# Side chains of a minibinder against a lipoyl-binding domain

The target is a lipoyl-binding domain-containing protein from Companilactobacillus.

Target sequence: MAIDKYLWVEKGDDTTRIGLTAAGQEALGKVKFIDLPVVGREIKVGDSTGEVEAQKAVIEFESPVSGTIVKVNDKLTDNPELLNGSEKDAWLFEVNN

The site lies mostly on the target's strands, where acidic side chains sit among hydrophobic ones. A 63-residue minibinder faces it with helices 2 and 3.

Starting binder: SLSPEERAEYEALFERAIAKFERAGDEEIVALVRRLRERFRENGPERAKDFLKFLERKLAELQ

In silico complex, binder last:
Amino acid sequence: MAIDKYLWVEKGDDTTRIGLTAAGQEALGKVKFIDLPVVGREIKVGDSTGEVEAQKAVIEFESPVSGTIVKVNDKLTDNPELLNGSEKDAWLFEVNN
Amino acid sequence: SLSPEERAEYEALFERAIAKFERAGDEEIVALVRRLRERFRENGPERAKDFLKFLERKLAELQ
């Protein structure tokens, strides 16, 4: 999967945040289920970090970054439709820098 | 954390779900369930309730 097209990366001072681009949201359609990585997990670029079941596709998303997972968008498990809102709300996880 | 009995129940549920979706020919869901089983094994029971809810929903949709 072309990570650059479907995922955005926002680097901050202490953490880096990963989310779905508008292209990623359009490719998926209505999101029904998402599995997010667990806080504390060390990941590398290319590692499978989660799964999305949506109207148009079932995909696993691979990390565009390396680091330790320090935060996930924990609202998504009960409210996966937030992934179909604004790109700002469609964030998935953060890693430490 | 999950007891050994609860772990065995989740493993059995994953196996039954995979078999049912294989019979139904839903290759995308089979692949998803297999990956969720691997995450359950690797990361422990952190998301076990979320996986249960997902599996129950998918199995109900098969009806």
């Amino acid at each position: 999967m072309a990570i650059d097209k479907y995922l955005w990366v926002e680097k901050g001072d202490d953490t880096t945040r990963i989310g779905l681009t508008a292209a990623g949201q359009e490719a998926l359609g209505k999101v029904k289920f998402i599995d997010l990585p667990v806080v504390g997990r060390e990941i590398k670029v290319g590692d499978s970090t989660g799964e999305v079941e949506a109207q148009k596709a079932v995909i696993e998303f691979e990390s565009p970054v390396s680091g330790t997972i320090v935060k996930v968008n924990d609202k998504l498990t009960d409210n996966p439709e937030l992934l179909n809102g604004s790109e700002k709300d469609a964030w998935l996880f953060e890693v430490n820098n | 954390s999950l007891s050994p009995e609860e772990r065995a129940e989740y493993e059995a549920l994953f196996e039954r779900a995979i078999a049912k979706f294989e019979r139904a020919g839903d290759e995308e869901i089979v692949a998803l369930v297999r990956r969720l089983r691997e995450r359950f094994r690797e990361n422990g029971p952190e998301r076990a309730k979320d996986f249960l809810k997902f599996l129950e929903r998918k199995l109900a949709e098969l009806q």

On the target, Asp35, Glu51, Glu53 and Glu60 supply negative charge, while Phe33 and Val58 offer nonpolar surface. A target loop adds Val38, and a helix adds Thr77 and Asp78.

Nothing here has been measured: all structures and effects on binding are computed predictions. Each variant is built on, and compared with, the template, meaning the best design so far.

## The middle of helix 3

Variant 1. What does swapping the binder's phenylalanine 51 to tyrosine do?

Result: The swap is predicted to stabilize the complex greatly, and this variant becomes the template. Both rings rest against target Phe33 and Asp35, but tyrosine's hydroxyl adds a hydrogen bond to Asp35. Giving that carboxylate a polar partner probably explains the gain, which comes even though binder Arg39 loses a hydrogen bond to target Ser48 and packing against Gly50 and Glu51.

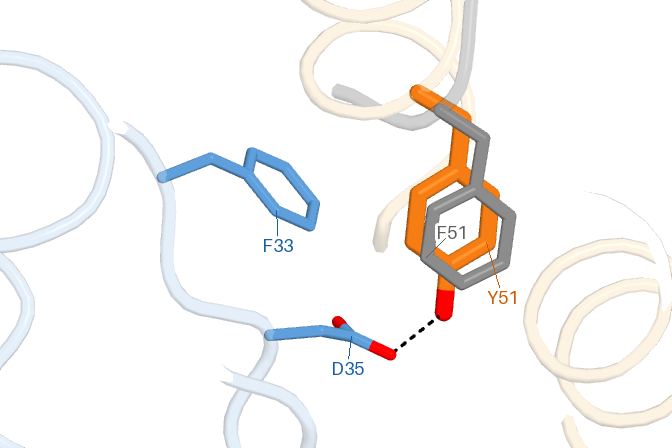
Phenylalanine 51 to tyrosine, with the old side chain in gray, the new one in orange, and target Phe33 and Asp35 in blue. Each close-up shows one of several predicted models, with close polar atoms joined by dashes; some don't hold up in repeat predictions, and the text doesn't count them.

Variant 2. How does the binder respond to changing lysine 53 to isoleucine?

Result: It is predicted to bind worse, so the template stands. Binder Lys53 forms a salt bridge with target Asp78, whereas the shorter, uncharged isoleucine finds no lasting partner.

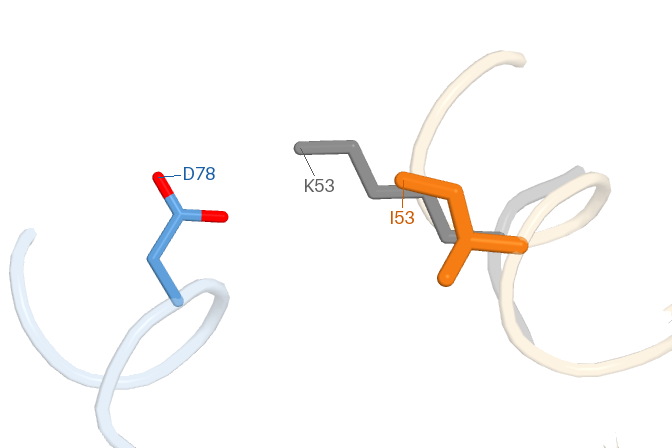
Lysine 53 to isoleucine, beside target Asp78.

## Along helix 2

Variant 3. What follows from swapping isoleucine 29 to phenylalanine, arginine 35 to phenylalanine and lysine 53 to asparagine?

Result: The modelled interface deteriorates sharply, and none of the swaps is kept. In the template, binder Ile29 grazes target Glu53 and Val58, binder Arg35 pairs with target Glu51 and Glu60, and binder Lys53 pairs with target Asp78. The variant cannot be placed reliably. Removing positive charges from an acidic site is a plausible cause, but no single swap can be blamed.

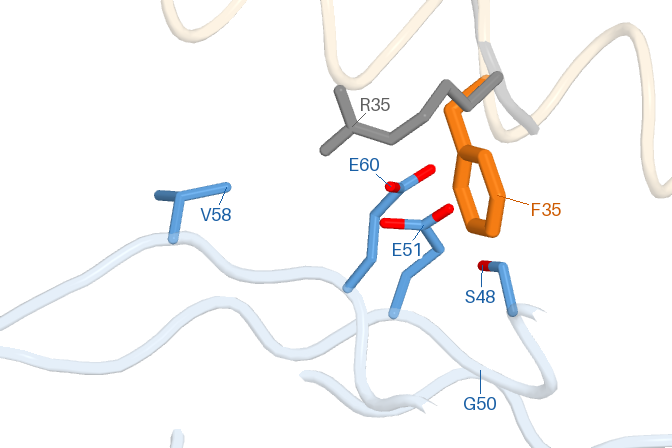
Arginine 35 to phenylalanine, with the variant laid onto the template's pose near target Glu51, Val58 and Glu60.

Variant 4. What about glutamate 28 to arginine, leucine 32 to glutamine and asparagine 43 to leucine?

Result: This set is computed to be highly unfavorable and is dropped. Beforehand, binder Glu28 touches target Val58, binder Leu32 lies against target Glu51 and Val58, and binder Asn43 meets target Val38. A polar glutamine may suit the Val58 patch poorly, though the variant's position is too uncertain to tell, and the effects cannot be separated.

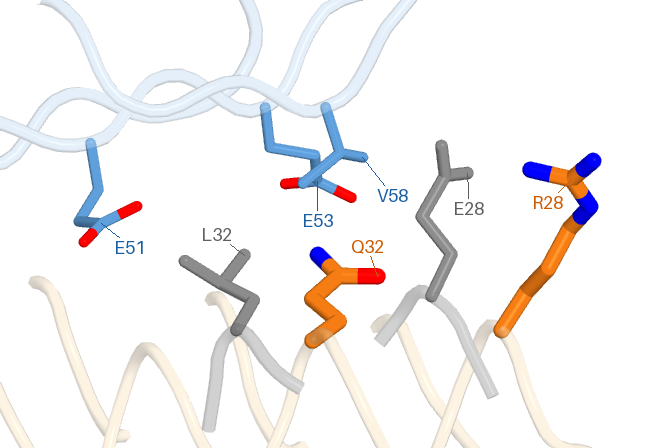
Leucine 32 to glutamine and glutamate 28 to arginine, laid onto the template's pose near target Glu51, Glu53 and Val58.

Variant 5. What is the effect of changing the binder's leucine 36 to phenylalanine?

Result: The modelled interaction gets much weaker, so leucine stays. Either side chain contacts target Phe33, Asp35 and Glu51. Nearby, binder Arg39 leaves target Arg41 and the Thr49 backbone for contact with Gly50 and a salt bridge to Glu51. These contacts do not explain so large a loss; the rigid ring may simply fit the space less well.

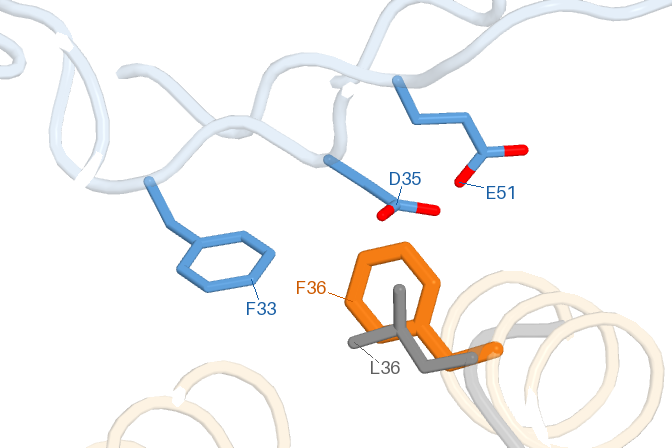
Leucine 36 to phenylalanine, among target Phe33, Asp35 and Glu51.

## The first turns of helix 3

Variant 6. How does glutamate 46 to phenylalanine fare?

Result: It is predicted to destabilize the complex and is set aside. Old and new side chains both touch target Val38, so the contacts offer no clear reason.

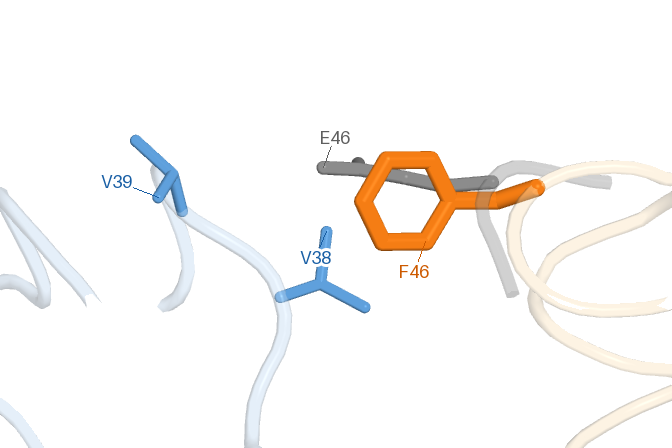
Glutamate 46 to phenylalanine, next to target Val38 and Val39.

Variant 7. What happens on swapping arginine 47 to asparagine?

Result: The variant is predicted to bind far worse, leaving the template unchanged. Binder Arg47 forms a salt bridge with target Asp35, hydrogen-bonds to the backbone of target Leu36 and Pro37, and lies against that leucine. Asparagine still hydrogen-bonds to target Asp35 and the Leu36 backbone, but gives up the rest. Hydrogen bonding alone apparently cannot replace arginine's charge and reach.

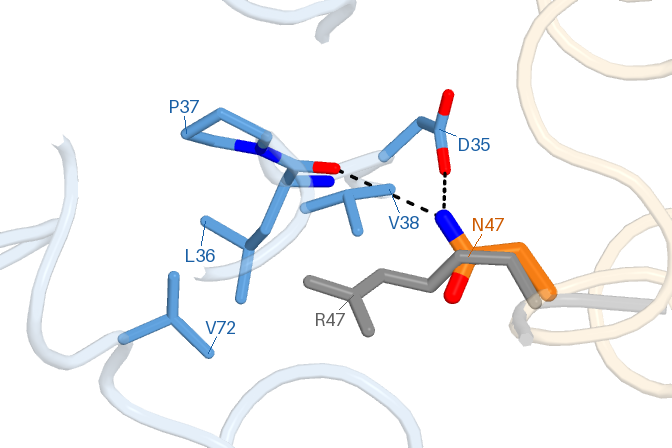
Arginine 47 to asparagine, with target Asp35, Leu36 and Pro37.

Variant 8. And arginine 47 to methionine?

Result: The modelled interface deteriorates severely, and arginine is retained. No dependable binding arrangement emerges. Methionine is long and flexible, but cannot pair with target Asp35 or donate hydrogen bonds to the neighboring backbone, which suggests that length alone is also insufficient.

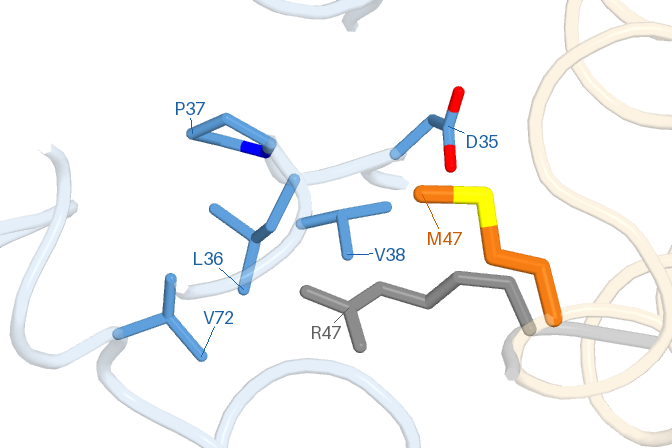
Arginine 47 to methionine, near target Asp35, Leu36 and Pro37.

Variant 9. What does changing lysine 53 to glutamate do?

Result: The swap is computed to be unfavorable and is not kept. The salt bridge to target Asp78 disappears, and glutamate makes no consistent contact in its place. Since neutral isoleucine also falls short here, the missing positive charge is a simpler explanation than repulsion.

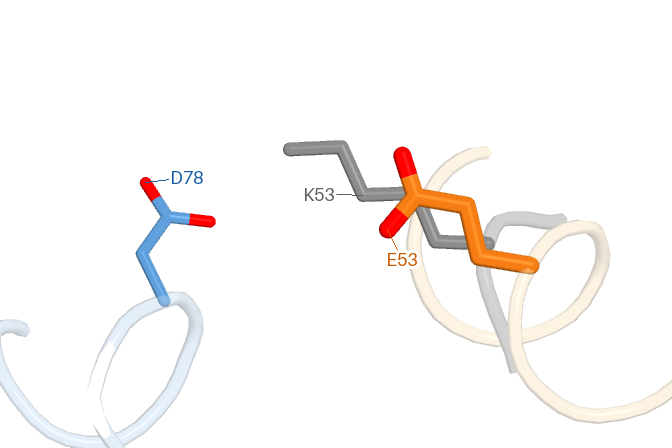
Lysine 53 to glutamate, beside target Asp78.

Variant 10. How does aspartate 50 to leucine affect the complex?

Result: The modelled interaction gets stronger, and Leu50 joins Tyr51 in the template. Binder Asp50 touches target Thr77 but sits near the like charge of target Asp78. Leucine instead settles against target Phe33 and Asp35. The gain probably combines relief of repulsion with new nonpolar packing.

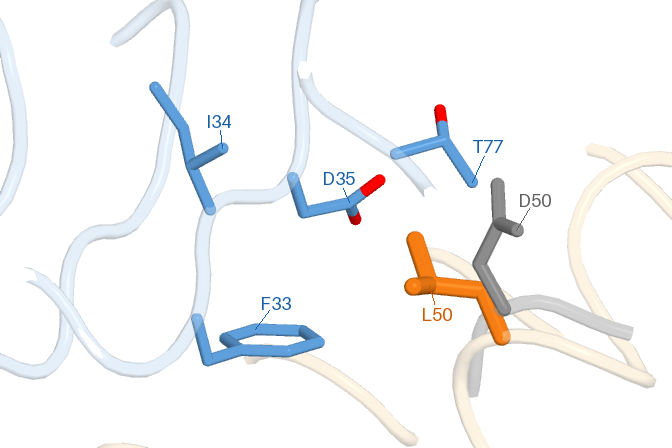
Aspartate 50 to leucine, with target Phe33, Ile34, Asp35 and Thr77.

## The edges of the interface

Variant 11. What comes of swapping lysine 20 to alanine, glutamate 28 to alanine and glutamate 46 to valine?

Result: The modelled interface improves, and all three swaps enter the template. Binder position 20, on helix 1, has no lasting target contact in either form. Binder Ala28 keeps the contact with target Val58, and binder Val46 rests against target Val38, which glutamate only brushes in the preceding template. Binder Ile29 also gains contact with target Glu53, and binder Arg57 no longer sits near target Lys32. Closer packing and fewer glutamates near an acidic surface may both help, but no swap is tested alone.

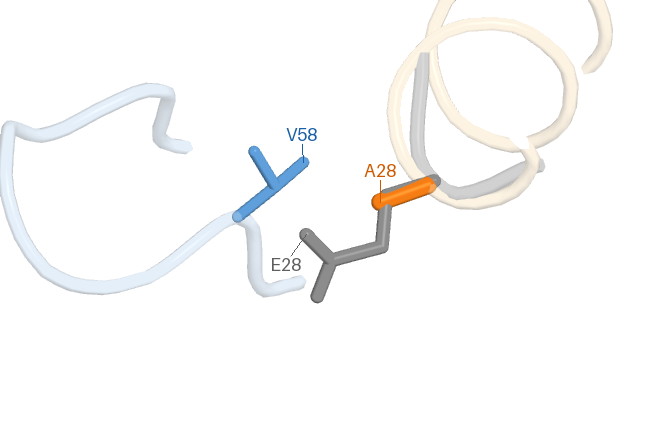
Glutamate 28 to alanine, next to target Val58.

Variant 12. What is the effect of arginine 57 to methionine?

Result: This variant is predicted to bind worse, so arginine stays. Binder Arg57 forms a salt bridge with target Glu53, while methionine holds no regular contact. The lost charge pair is the likely cost.

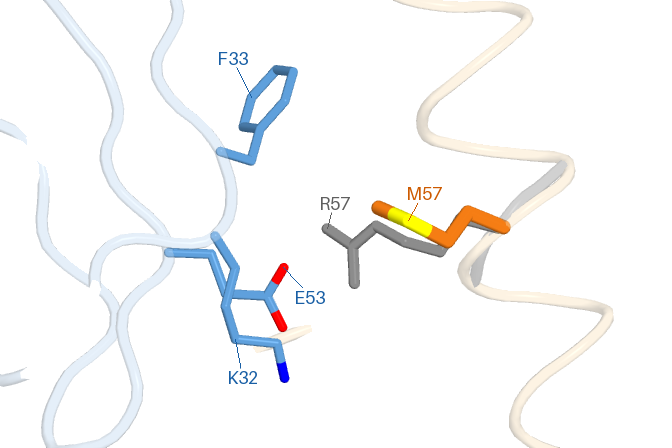
Arginine 57 to methionine, near target Lys32, Phe33 and Glu53.

## Both helices against the target's strands

Variant 13. How does the binder fare with leucine 32 to serine, leucine 50 to methionine and lysine 58 to threonine?

Result: Together they are predicted to destabilize the complex greatly, and all are dropped. The swaps alter binder Leu32, which covers target Glu51 and Val58; binder Leu50, which meets target Phe33, Asp35 and Thr77; and binder Lys58, which pairs with target Glu53. Lost packing and lost charge could both matter, but the new complex is too uncertain to interpret.

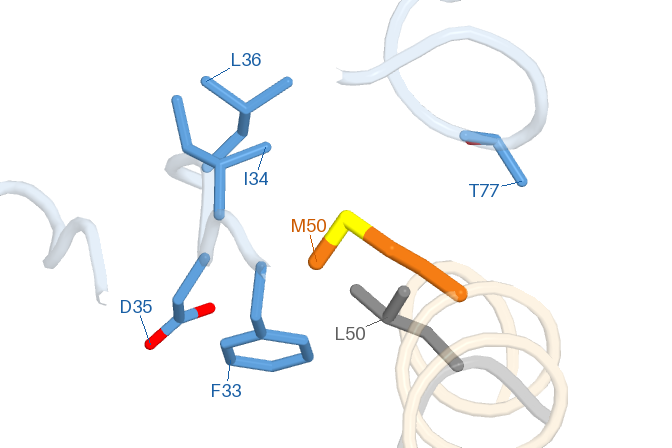
Leucine 50 to methionine, with target Phe33, Asp35 and Thr77.

Variant 14. What does leucine 32 to alanine do by itself?

Result: The modelled interaction gets far weaker, and the template holds. Alanine scarcely reaches target Glu51 and Val58, and other contacts shift. Target Val58 exchanges binder Ala28 for Ile29, and target Glu53 exchanges binder Ile29 for Phe54. Binder Lys53 loses its salt bridge to target Asp78, and binder Arg57 approaches target Lys32. Leucine's nonpolar bulk seems to help seat the binder, consistent with the combined variants carrying glutamine or serine here.

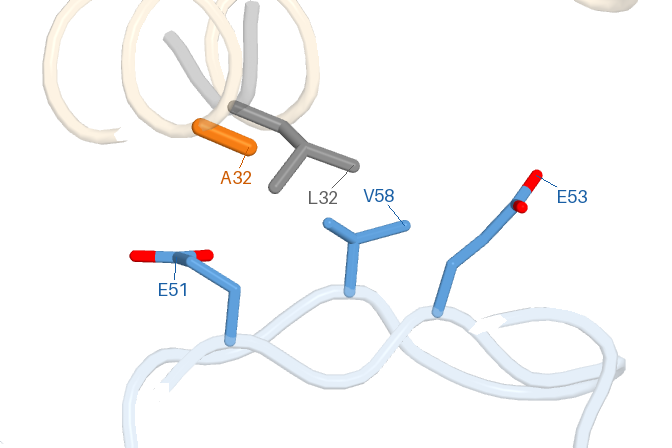
Leucine 32 to alanine, with target Glu51, Glu53 and Val58.

Variant 15. What follows from changing arginine 47 to leucine?

Result: The swap is computed to be strongly unfavorable and is discarded. Leucine only skims target Asp35 and Val38, making neither arginine's salt bridge nor its backbone hydrogen bonds. Binder Leu50 also loses touch with target Asp35, and binder Arg39 trades the backbone of target Leu36 for Gly50 and Glu51. As with asparagine and methionine, the likely problem is the absence of a long, charged hydrogen-bond donor.

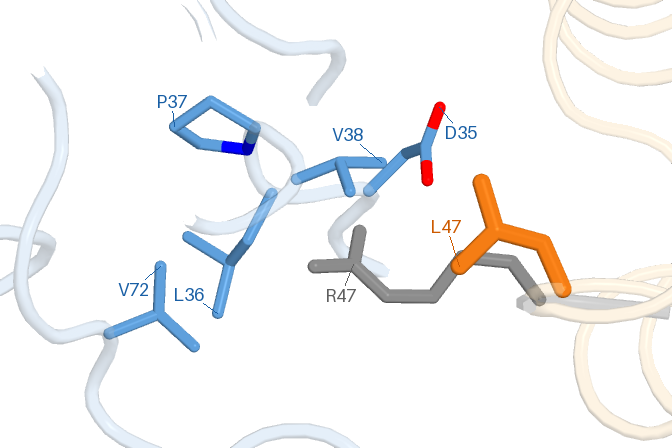
Arginine 47 to leucine, near target Asp35, Leu36, Pro37 and Val38.

Variant 16. What happens with alanine 28 to lysine, leucine 36 to arginine and arginine 39 to leucine in the binder?

Result: The variant is predicted to bind much worse and is not adopted. It takes a different pose. Binder position 28 leaves target Val58 for a salt bridge with Asp74. Binder Arg36 still touches target Phe33 and pairs with Glu51 and Glu53, but loses Asp35. Binder Leu39 lies against target Lys32 and Phe33, whereas arginine engages target Asp35 and the Leu36 backbone. The new salt bridges apparently do not compensate for the original arrangement.

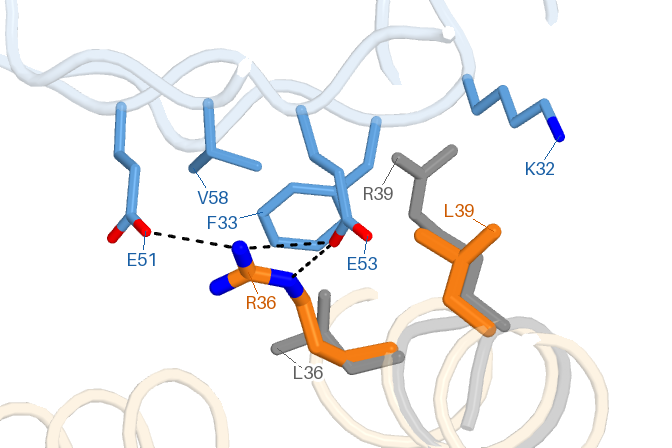
Arginine 39 to leucine and leucine 36 to arginine, with the old binder laid onto the new pose near target Lys32, Phe33, Glu51 and Glu53.

Variant 17. What about proline 4 to glutamate, arginine 47 to phenylalanine and tyrosine 51 to histidine?

Result: The modelled interface deteriorates drastically, so the template is unchanged. The variant has no trustworthy placement. In the template, binder Pro4 makes no sustained target contact, while Arg47 and Tyr51 both bond to target Asp35. Given the single swaps at position 47, losing arginine could suffice, though the other changes may contribute.

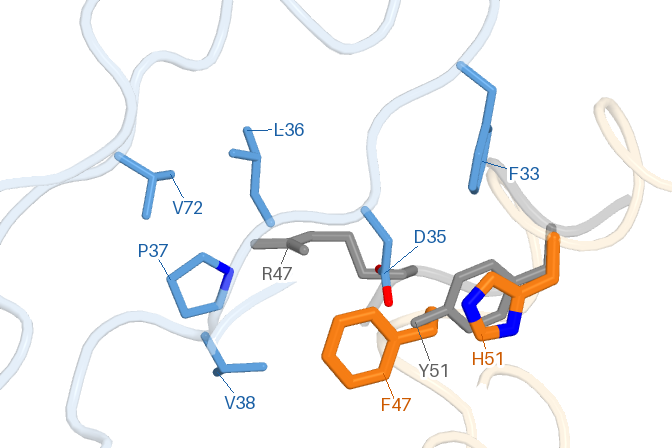
Arginine 47 to phenylalanine and tyrosine 51 to histidine, with target Phe33, Asp35, Leu36 and Pro37.

## The whole interface

The best design is variant 11, predicted to bind far better than the start. It carries Ala20, Ala28, Val46, Leu50 and Tyr51.

Final binder: SLSPEERAEYEALFERAIAAFERAGDEAIVALVRRLRERFRENGPVRAKLYLKFLERKLAELQ

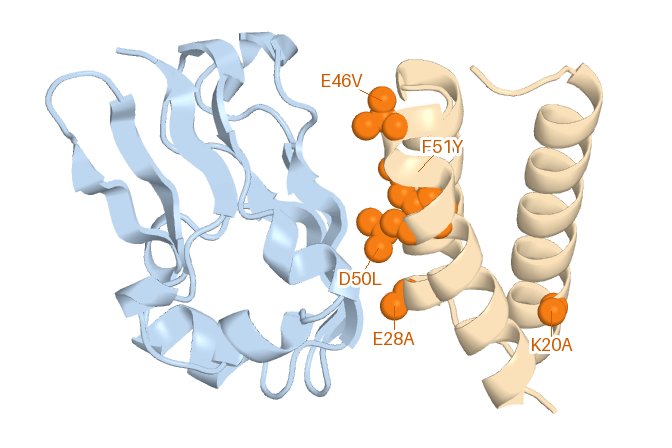
The final complex, with the target in pale blue, the binder in pale orange, and side chains that differ from the start as orange spheres.

The predictions favor a binder that surrounds target Asp35 with polar partners. Binder Arg47 supplies charge and reaches the adjacent target backbone, and Tyr51 adds a hydroxyl. Binder Arg39 joins them, though it is never changed alone.

For packing, they favor leucine at binder positions 32, 36 and 50, covering the target surface from Val58 to Phe33. Small nonpolar residues at binder positions 28 and 46 are supported only as part of a group. Around this core, positive side chains suit the target's acids: binder Lys53 for target Asp78 and binder Arg57 for target Glu53, with less direct evidence for binder Arg35 and Lys58.

The predictions argue against replacing the binder's Arg47, shrinking its Leu32, putting phenylalanine at its position 36 or 46, or removing the positive charges that meet the target's acidic rim.